Our target is carbon monoxide dehydrogenase from Candidatus Marsarchaeota group 1, or possibly just one domain of it. The site we are looking at brings together a strand, nearby loops and a short helical stretch, with greasy side chains lying beside polar groups and exposed backbone.

Here is the target sequence: MEITGSYTVSQDISTVISLSSDMTKIAPCLKGVTQVEKLTPENLIGRIKVSVGIVKGTFDLNATVKKLSEDSIELMLILKGTLGTAEGIIVVKASNLQGKTQLTWKGDVELKGLAANIGKSLVEQVSNSLVEEIYKCLFR

And here is the starting design, a helical minibinder of 81 residues: SELTEEEADELYGMVKHLIKKVKKMKGKDKKDLLSHLNKLEKYYKIVAEGNSEAFSKDEKKEMKEELKKLEKALEKVKKSQ

Here is the predicted structure of the unmutated complex.
């Protein structure tokens, strides 16, 4: 299932990519992380509490980030919980927009269990909320 | 393993959402899906409220099987779309 979103910040592309390709910077900005088992610049293993619309629950989280280019990053997420499993690959691209940096992302999300039935609109809402909160926190 | 109150609340919320979606469906599968969903909704609500002791060991096992039947029925409907 494909998801897309966008967000705009005032920092330049190099700053945005540098901070958002480092999991040690991203992890404090992942809303709902309740336990951290492992944290490196590339990887986070822990637990996350999600509450977006009717989607609520605590999930085991394995998150990986890497820089793809000078203007893009890849975020990979595996969430496991009572509602099922979500596996996502999200590519975030940064571009100049009228002196600001526009972030656009495209993700592929695979769902198993009851979660596979929540529909694209709600999956986008949950996914976009997660990504937007990261950048909102990084670049208040 | 035993269903916690928090897990039951998560499942209750999802089941309520699915009931709303299935009620809008047409076709032969609607009635069967609602039957599974209505049983699970009642069960998860009571467990989420801290009243899991209202159910026997056999009844809890039956509800685990009911969830499996729902998942199979939902998968079948998705394949036919």
């Amino acid at each position: 299932m494909e998801i897309t979103g966008s967000y705009t910040v005032s920092q330049d592309i190099s700053t945005v990519i540098s901070l958002s390709s480092d999991m040690t910077k991203i992890a404090p900005c992942l809303k709902g992380v309740t336990q951290v088992e492992k944290l490196t610049p590339e990887n986070l293993i822990g637990r996350i509490k999600v509450s977006v619309g009717i989607v609520k629950g605590t999930f085991d989280l394995n998150a990986t980030v890497k820089k793809l280019s000078e203007d893009s990053i890849e975020l990979m997420l595996i969430l496991k919980g009572t509602l099922g499993t979500a596996e996502g690959i999200i590519v975030v691209k940064a571009s100049n927009l009228q002196g600001k940096t526009q972030l656009t992302w495209k993700g592929d999300v695979e769902l198993k269990g009851l979660a596979a039935n929540i529909g694209k609109s709600l999956v986008e809402q949950v996914s976009n909320s997660l990504v937007e909160e990261i950048y909102k926190c990084l670049f208040r | 393993s035993e269903l916690t109150e928090e897990e039951a609340d998560e499942l209750y919320g999802m089941v309520k959402h699915l009931i709303k979606k299935v009620k809008k469906m047409k076709g032969k599968d609607k009635k069967d899906l609602l039957s599974h969903l209505n049983k699970l909704e009642k069960y998860y609500k009571i467990v989420a409220e801290g009243n899991s002791e209202a159910f026997s060991k056999d009844e809890k096992k039956e509800m685990k099987e009911e969830l499996k039947k729902l998942e199979k029925a939902l998968e079948k409907v998705k394949k036919s779309q």

Every structure I describe came from a model, and every effect on binding was predicted by scoring those modelled interfaces, so nothing here was measured.

At the start, the binder's first helix supplied most of the interface. Its Glu6 hydrogen-bonded to the target's Thr58, and its Asp9 formed a salt bridge with Lys56. Glu10 lay against the target's Gly57 and hydrogen-bonded to Thr82 and the backbone of Thr58, while the binder's Glu7 and Leu11 also rested on Thr82. Further along, Met14 sat among the target's Ile54, Leu83, Leu114 and Ile118, His17 touched Ile54, and Lys21 bonded to the backbone of Asn117. From the binder's third helix, Leu67 met the target's Leu114, Leu74 met Asn117, and Lys78 bonded to the backbone of Ala116.

The first mutant combined E10D and L74V, and the predicted effect on binding was strongly negative. The model could no longer place the binder with confidence. Each change shortened a side chain that had touched the target, Glu10 near Thr58 and Leu74 at Asn117. Lost reach is a plausible explanation, but this pair could not tell us which change mattered.

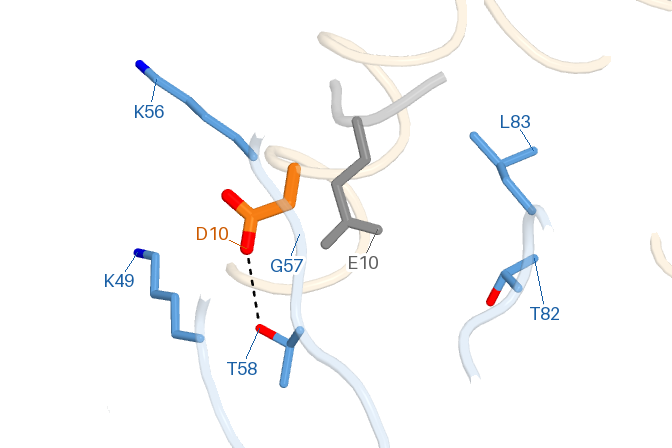
E10D near the target's Lys56, Gly57, Thr58, Thr82 and Leu83, with the old side chain in gray, the new one in orange and target residues in blue. Here and below, any dashes link polar atoms that lie close in one sampled model; the text goes by what most predictions agree on, which may be fewer bonds.

Next came K78R, in the third helix, and its affinity was estimated to be higher than that of the starting design. Lysine had offered a hydrogen bond to the backbone of the target's Ala116. Arginine instead lay against Ala116 and bonded to Asn117. It kept the positive charge, and its broad, flat guanidinium group presumably let it cover surface and donate a hydrogen bond at the same time. This became the best design so far.

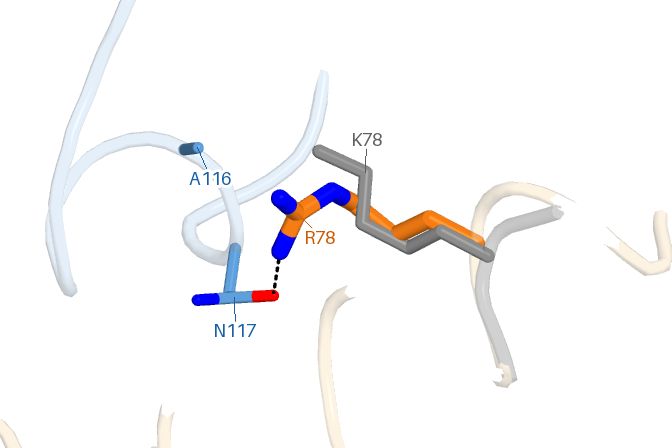
K78R beside the target's Ala116 and Asn117.

Following E7Q and S80A, made together, predicted binding was enhanced. The binder's Glu7 had simply rested on the target's Thr82, whereas Gln7 kept that contact and added a hydrogen bond. A neutral amide can both donate and accept, which may suit a threonine hydroxyl. Position 80 had no lasting contact with the target as either serine or alanine, although alanine generally favors a helix. We could not divide the credit, and both changes were carried forward.

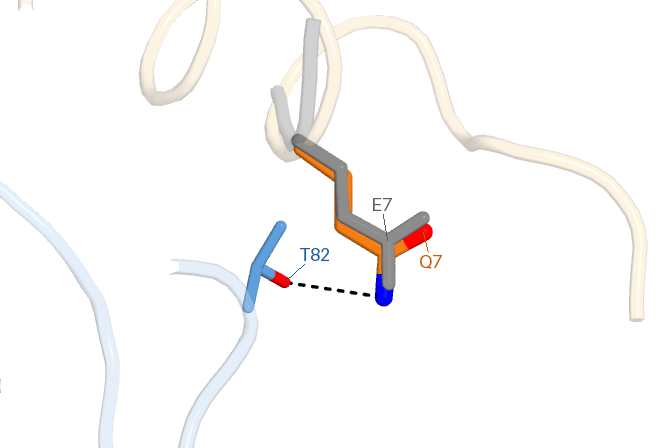
E7Q next to the target's Thr82.

The L70Y mutant gave a large predicted loss of affinity. Leu70, in the binder's third helix, had only grazed the target's Leu114. Tyrosine settled against it, and the binder's Val15 and Leu18 now reached it too. But the hydrogen bonds from Glu6 and Glu10 to the target's Thr58 disappeared, as did the one from Gln7 to Thr82. My reading is that the ring gained local contact by disturbing how the first helix sat. Leucine stayed.

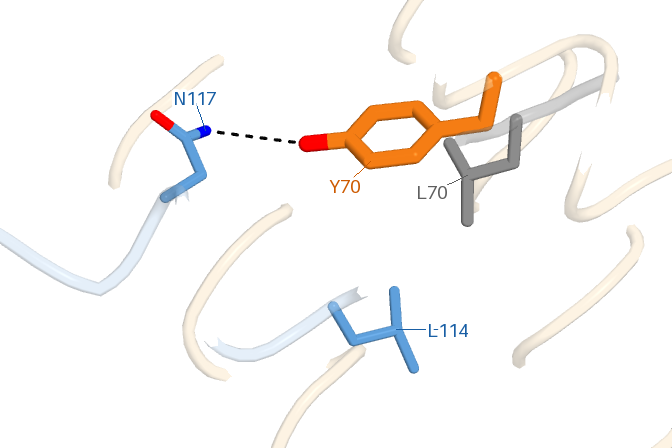
L70Y with the target's Leu114 and Asn117.

For L67I with L74K, the computed verdict was greatly reduced binding. The original leucines had rested on the target's Leu114 and Asn117, and neither replacement held a steady contact. The whole binder shifted: Met14, His17 and Met25 found Val55, Leu122 and Asn117 on the target, respectively, while Gln7 and Leu11 left Thr82. The leucines may have helped set the binder's orientation, a job for which a differently branched or charged side chain could be less suited. The pair was dropped.

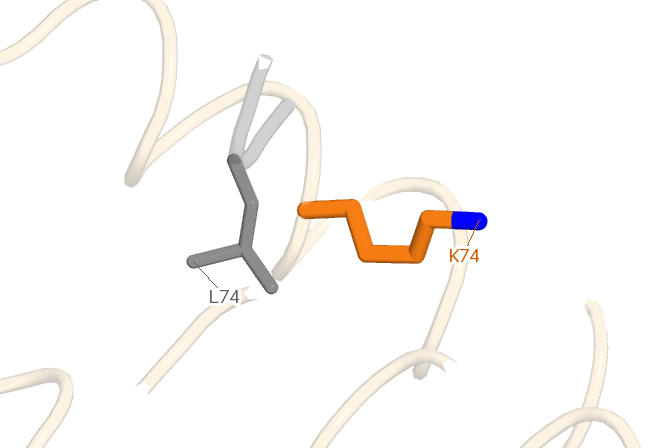
L74K, with the old binder laid onto the new pose and no target residue close enough to be drawn.

The effect of E10L on binding was predicted to be sharply negative. In the best design so far, the binder's Glu10 touched the target's Lys56, Gly57 and Leu83 and hydrogen-bonded to the backbone of Thr58. Leucine kept only the contacts with Lys56 and Gly57, and the neighboring bonds from Glu6 and Gln7 went as well. The binder's Glu71 also moved from Leu114 to Gly113 on the target. Leucine has nothing with which to bond to a backbone, so hydrophobic contact alone apparently could not stand in for glutamate.

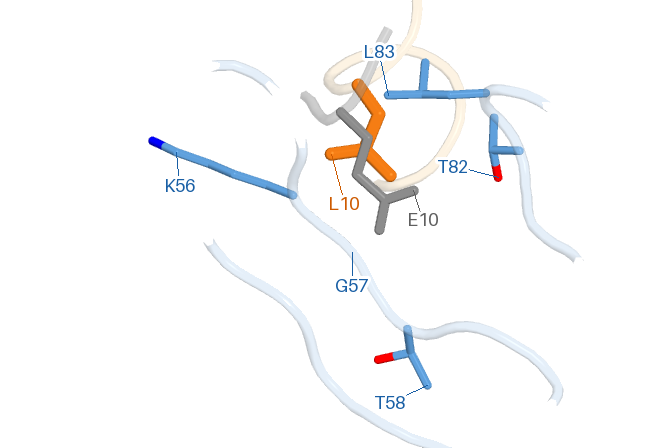
E10L among the target's Lys56, Gly57, Thr58, Thr82 and Leu83.

The mutant carrying L67Q and R78Q had an estimated affinity far below that of the best design so far. Gln67 still met the target's Leu114, though it put a polar group against a greasy one. Gln78 only brushed Ala116 and Asn117, where arginine had made close contact and bonded to Asn117. The binder's Glu6 also lost its bond to Thr58. Glutamine's shorter reach at position 78 may have contributed, but either change could have been costly.

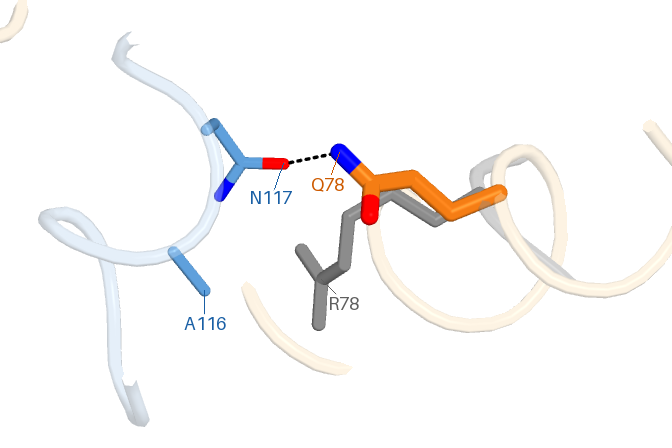
R78Q near the target's Ala116 and Asn117.

With E6Q and E10K, predicted binding was heavily reduced, and no reliable placement of the binder emerged. Both glutamates had hydrogen-bonded to the target's Thr58. The changes neutralized one and reversed the charge of the other, close to the target's positively charged Lys56. Repulsion and the loss of an acceptor at position 10 were reasonable suspects, though we had no trustworthy structure to check them against.

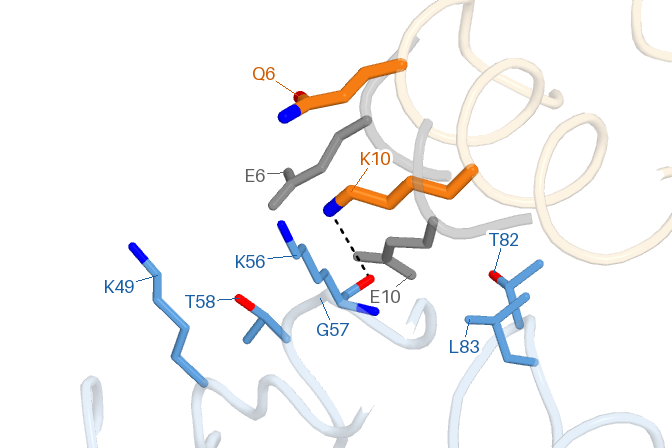
E6Q and E10K with the target's Lys49, Lys56, Gly57, Thr58, Thr82 and Leu83.

L11W, on its own, brought a steep predicted loss of affinity. Again the model found no convincing way to seat the binder. Leu11 had lain against the target's Thr82, between binder residues that also touched the target. Tryptophan is much larger and more rigid, and I would infer that it did not fit the space leucine had occupied.

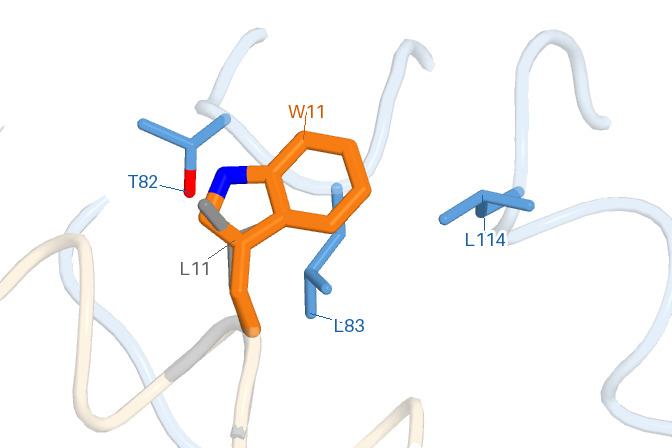
L11W near the target's Thr82, Leu83 and Leu114.

The predicted verdict on H17F with E71D was improved binding. The binder's His17 had touched only the target's Ile54, but phenylalanine spread across Ile54, Val55, Ile118 and Leu122. These are all hydrophobic, which makes them natural partners for a nonpolar ring. In the third helix, Glu71 had lain on the target's Leu114, and the shorter aspartate just skimmed it and Gly113.

Other binder residues gained too: Glu10 added a hydrogen bond to Thr58, Leu11 reached Leu83, and Met14 reached Val55. The ring offers the more obvious explanation, but it was never tested apart from E71D. Both changes joined the best design so far.

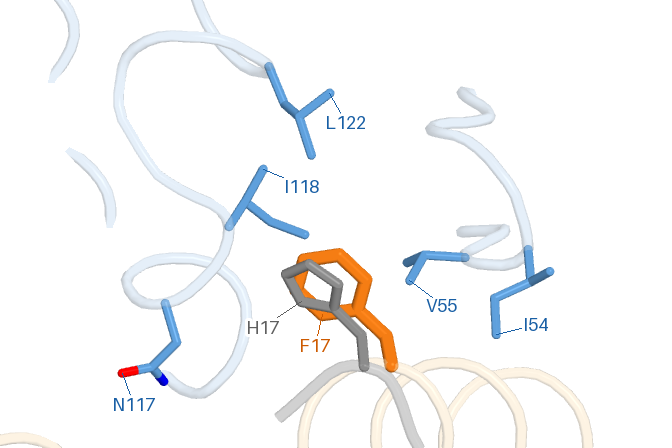
H17F with the target's Ile54, Val55, Asn117, Ile118 and Leu122.

We then had F17Y with K20L, whose predicted effect on binding was roughly neutral. Tyrosine kept the same hydrophobic partners as phenylalanine, and its hydroxyl allowed a hydrogen bond to the backbone of the target's Gly119. The binder's Lys20 had been in marginal contact with Ile54, and leucine made no steady contact. Perhaps the new bond only repaid the cost of taking a hydroxyl out of water, or perhaps the changes offset each other. Phe17 and Lys20 were retained.

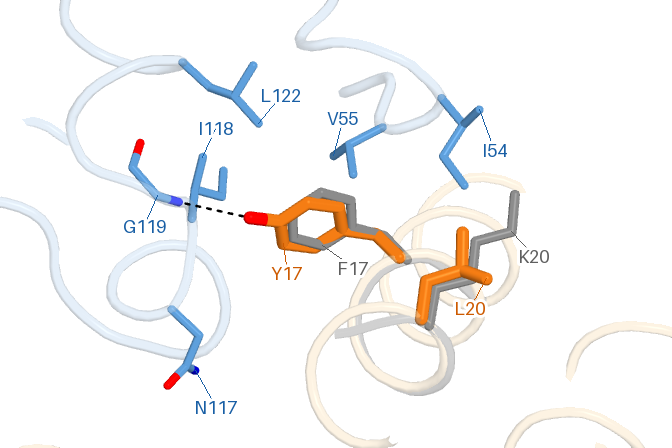
F17Y and K20L with the target's Ile54, Val55, Asn117, Ile118, Gly119 and Leu122.

For L11M with R78V, affinity was estimated to be much lower than that of the best design so far. Methionine kept the contact with the target's Thr82 but traded Leu83 for Leu114, and the binder's Glu10 lost Leu83 too. Valine, short and unable to hydrogen-bond through its side chain, scarcely reached Asn117 and left Ala116 behind. Both helices had therefore given something up, and the loss could not be assigned to just one.

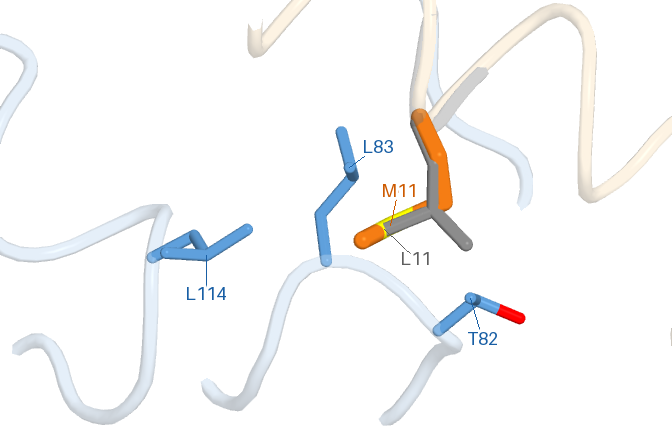
L11M beside the target's Thr82, Leu83 and Leu114.

After E10H, predicted binding was much reduced. Glutamate had touched the target's Gly57, Thr58 and Leu83, bonding to both the side chain and backbone of Thr58. Histidine touched only Lys56. The binder also lost Glu6's bond to Thr58, Asp9's salt bridge and Met14's contact with Val55, with only a new contact between Leu70 and the target's Leu114 in return. Histidine can hydrogen-bond, but its ring apparently could not reproduce the geometry of a carboxylate on a flexible arm.

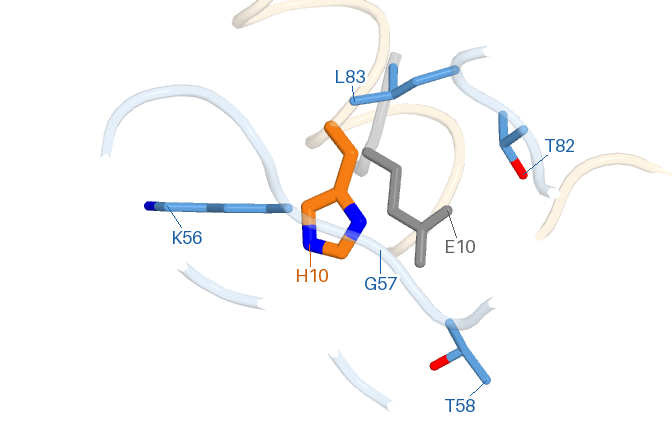
E10H near the target's Lys56, Gly57, Thr58, Thr82 and Leu83.

The L74I mutant showed a large predicted loss of affinity. Isoleucine still touched the target's Asn117, just as leucine had, but the binder's Arg78, a helical turn away, no longer lay against Ala116 and Asn117. Isoleucine branches closer to the backbone and is less favorable in a helix, so it may have unsettled that neighbor. The contacts only partly explained so large a drop, but notice that even swapping isomers could matter.

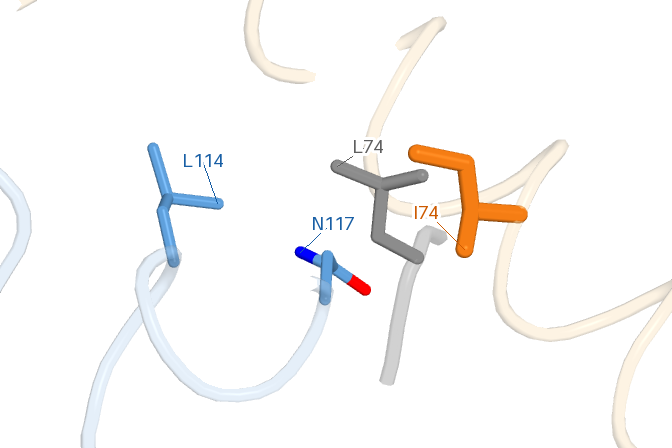
L74I with the target's Leu114 and Asn117.

On E10N, the modelled verdict was severely reduced binding. Like histidine, asparagine touched only the target's Lys56 and gave up the bonds to Thr58. The same contacts from the binder's Glu6, Asp9 and Met14 vanished, while Asp71 settled on the target's Gly113. Asparagine is shorter than glutamate and uncharged. Taken with the other replacements here, this suggested that the position needed glutamate's length and carboxylate together.

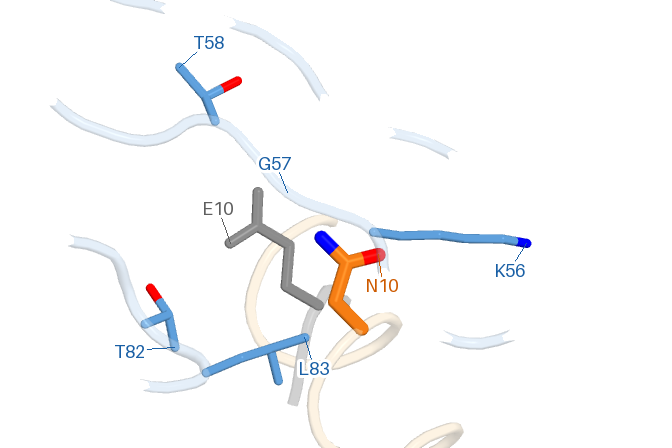
E10N alongside the target's Lys56, Gly57, Thr58, Thr82 and Leu83.

The combined effect of L70A and R78H on predicted binding was strongly negative. Alanine gave up Leu70's faint contact with the target's Leu114. Histidine preserved a hydrogen bond to Asn117, but lacked arginine's close fit against Ala116 and Asn117. Over in the first helix, Glu6 lost Thr58 and Glu10 lost Leu83. Keeping the bond at position 78 was evidently not enough in this pair, although shrinking Leu70 may also have altered the binder's own packing.

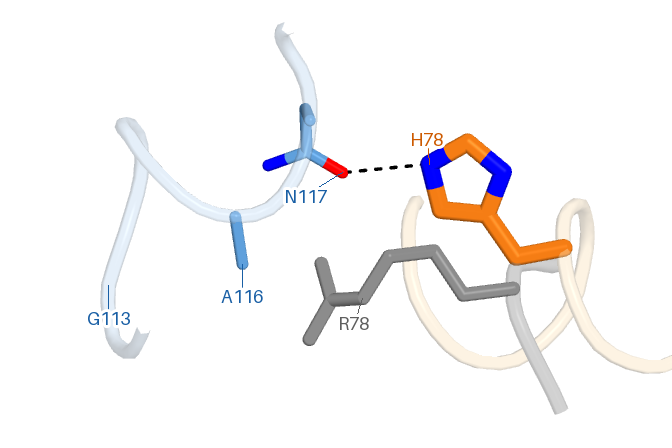
R78H near the target's Gly113, Ala116 and Asn117.

The mutant with L70I and R78Y was estimated to have far lower affinity than the best design so far. Neither new side chain kept a steady contact, so the light touch on the target's Leu114 went, along with arginine's hold on Ala116 and Asn117. A rigid tyrosine may have been unable to follow arginine's path. However, as with glutamine, valine and histidine at this position, a second change prevented us from blaming it alone.

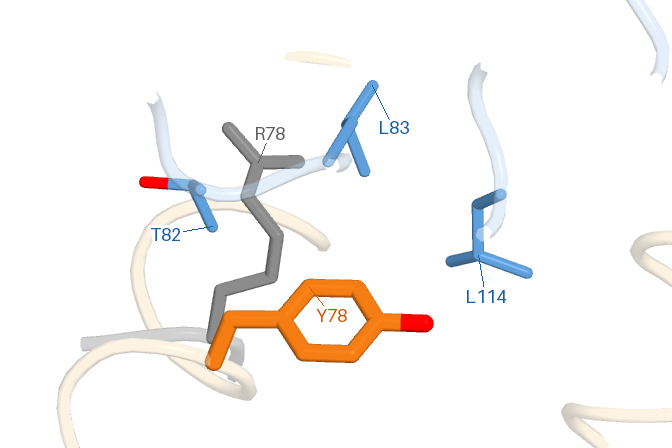
R78Y, with the old binder laid onto the new pose and the target's Thr82, Leu83 and Leu114 drawn.

That left the design carrying E7Q, H17F, E71D, K78R and S80A as the best overall. Its predicted binding was far better than that of the start, and its interface was modelled with confidence.

Here is its sequence: SELTEEQADELYGMVKFLIKKVKKMKGKDKKDLLSHLNKLEKYYKIVAEGNSEAFSKDEKKEMKEELKKLDKALEKVRKAQ

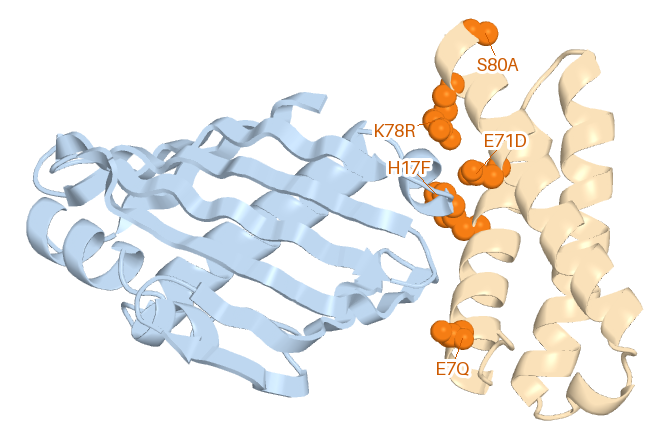
The whole final complex, with the target in pale blue, the binder in pale orange and the side chains that differ from the start as orange spheres.

So what does this target want from a binder? Along its strand, the predictions favored glutamate at binder position 10, bonded to Thr58 and flanked by Glu6 and by Asp9, which paired with Lys56. Against the target's Thr82 they favored Leu11, and the best design had glutamine at position 7, though its hydrogen bond did not persist in the final model. The hydrophobic patch around the target's Ile54, Val55, Ile118 and Leu122 was covered by Met14 and an aromatic ring at position 17, with phenylalanine and tyrosine both appearing acceptable. At the target's helical stretch, the predictions favored leucines at positions 67 and 74 and arginine at 78, while Leu18 and Lys21 also met Asn117.

They argued against replacing Glu10, putting large rings at positions 11 or 70, and exchanging Leu74 even for isoleucine. Designs that put a shorter or ring-bearing side chain at position 78 also fared poorly, though always alongside another change. Above all, the predictions favored adding contact while keeping the binder's hydrogen bonds to Thr58 intact.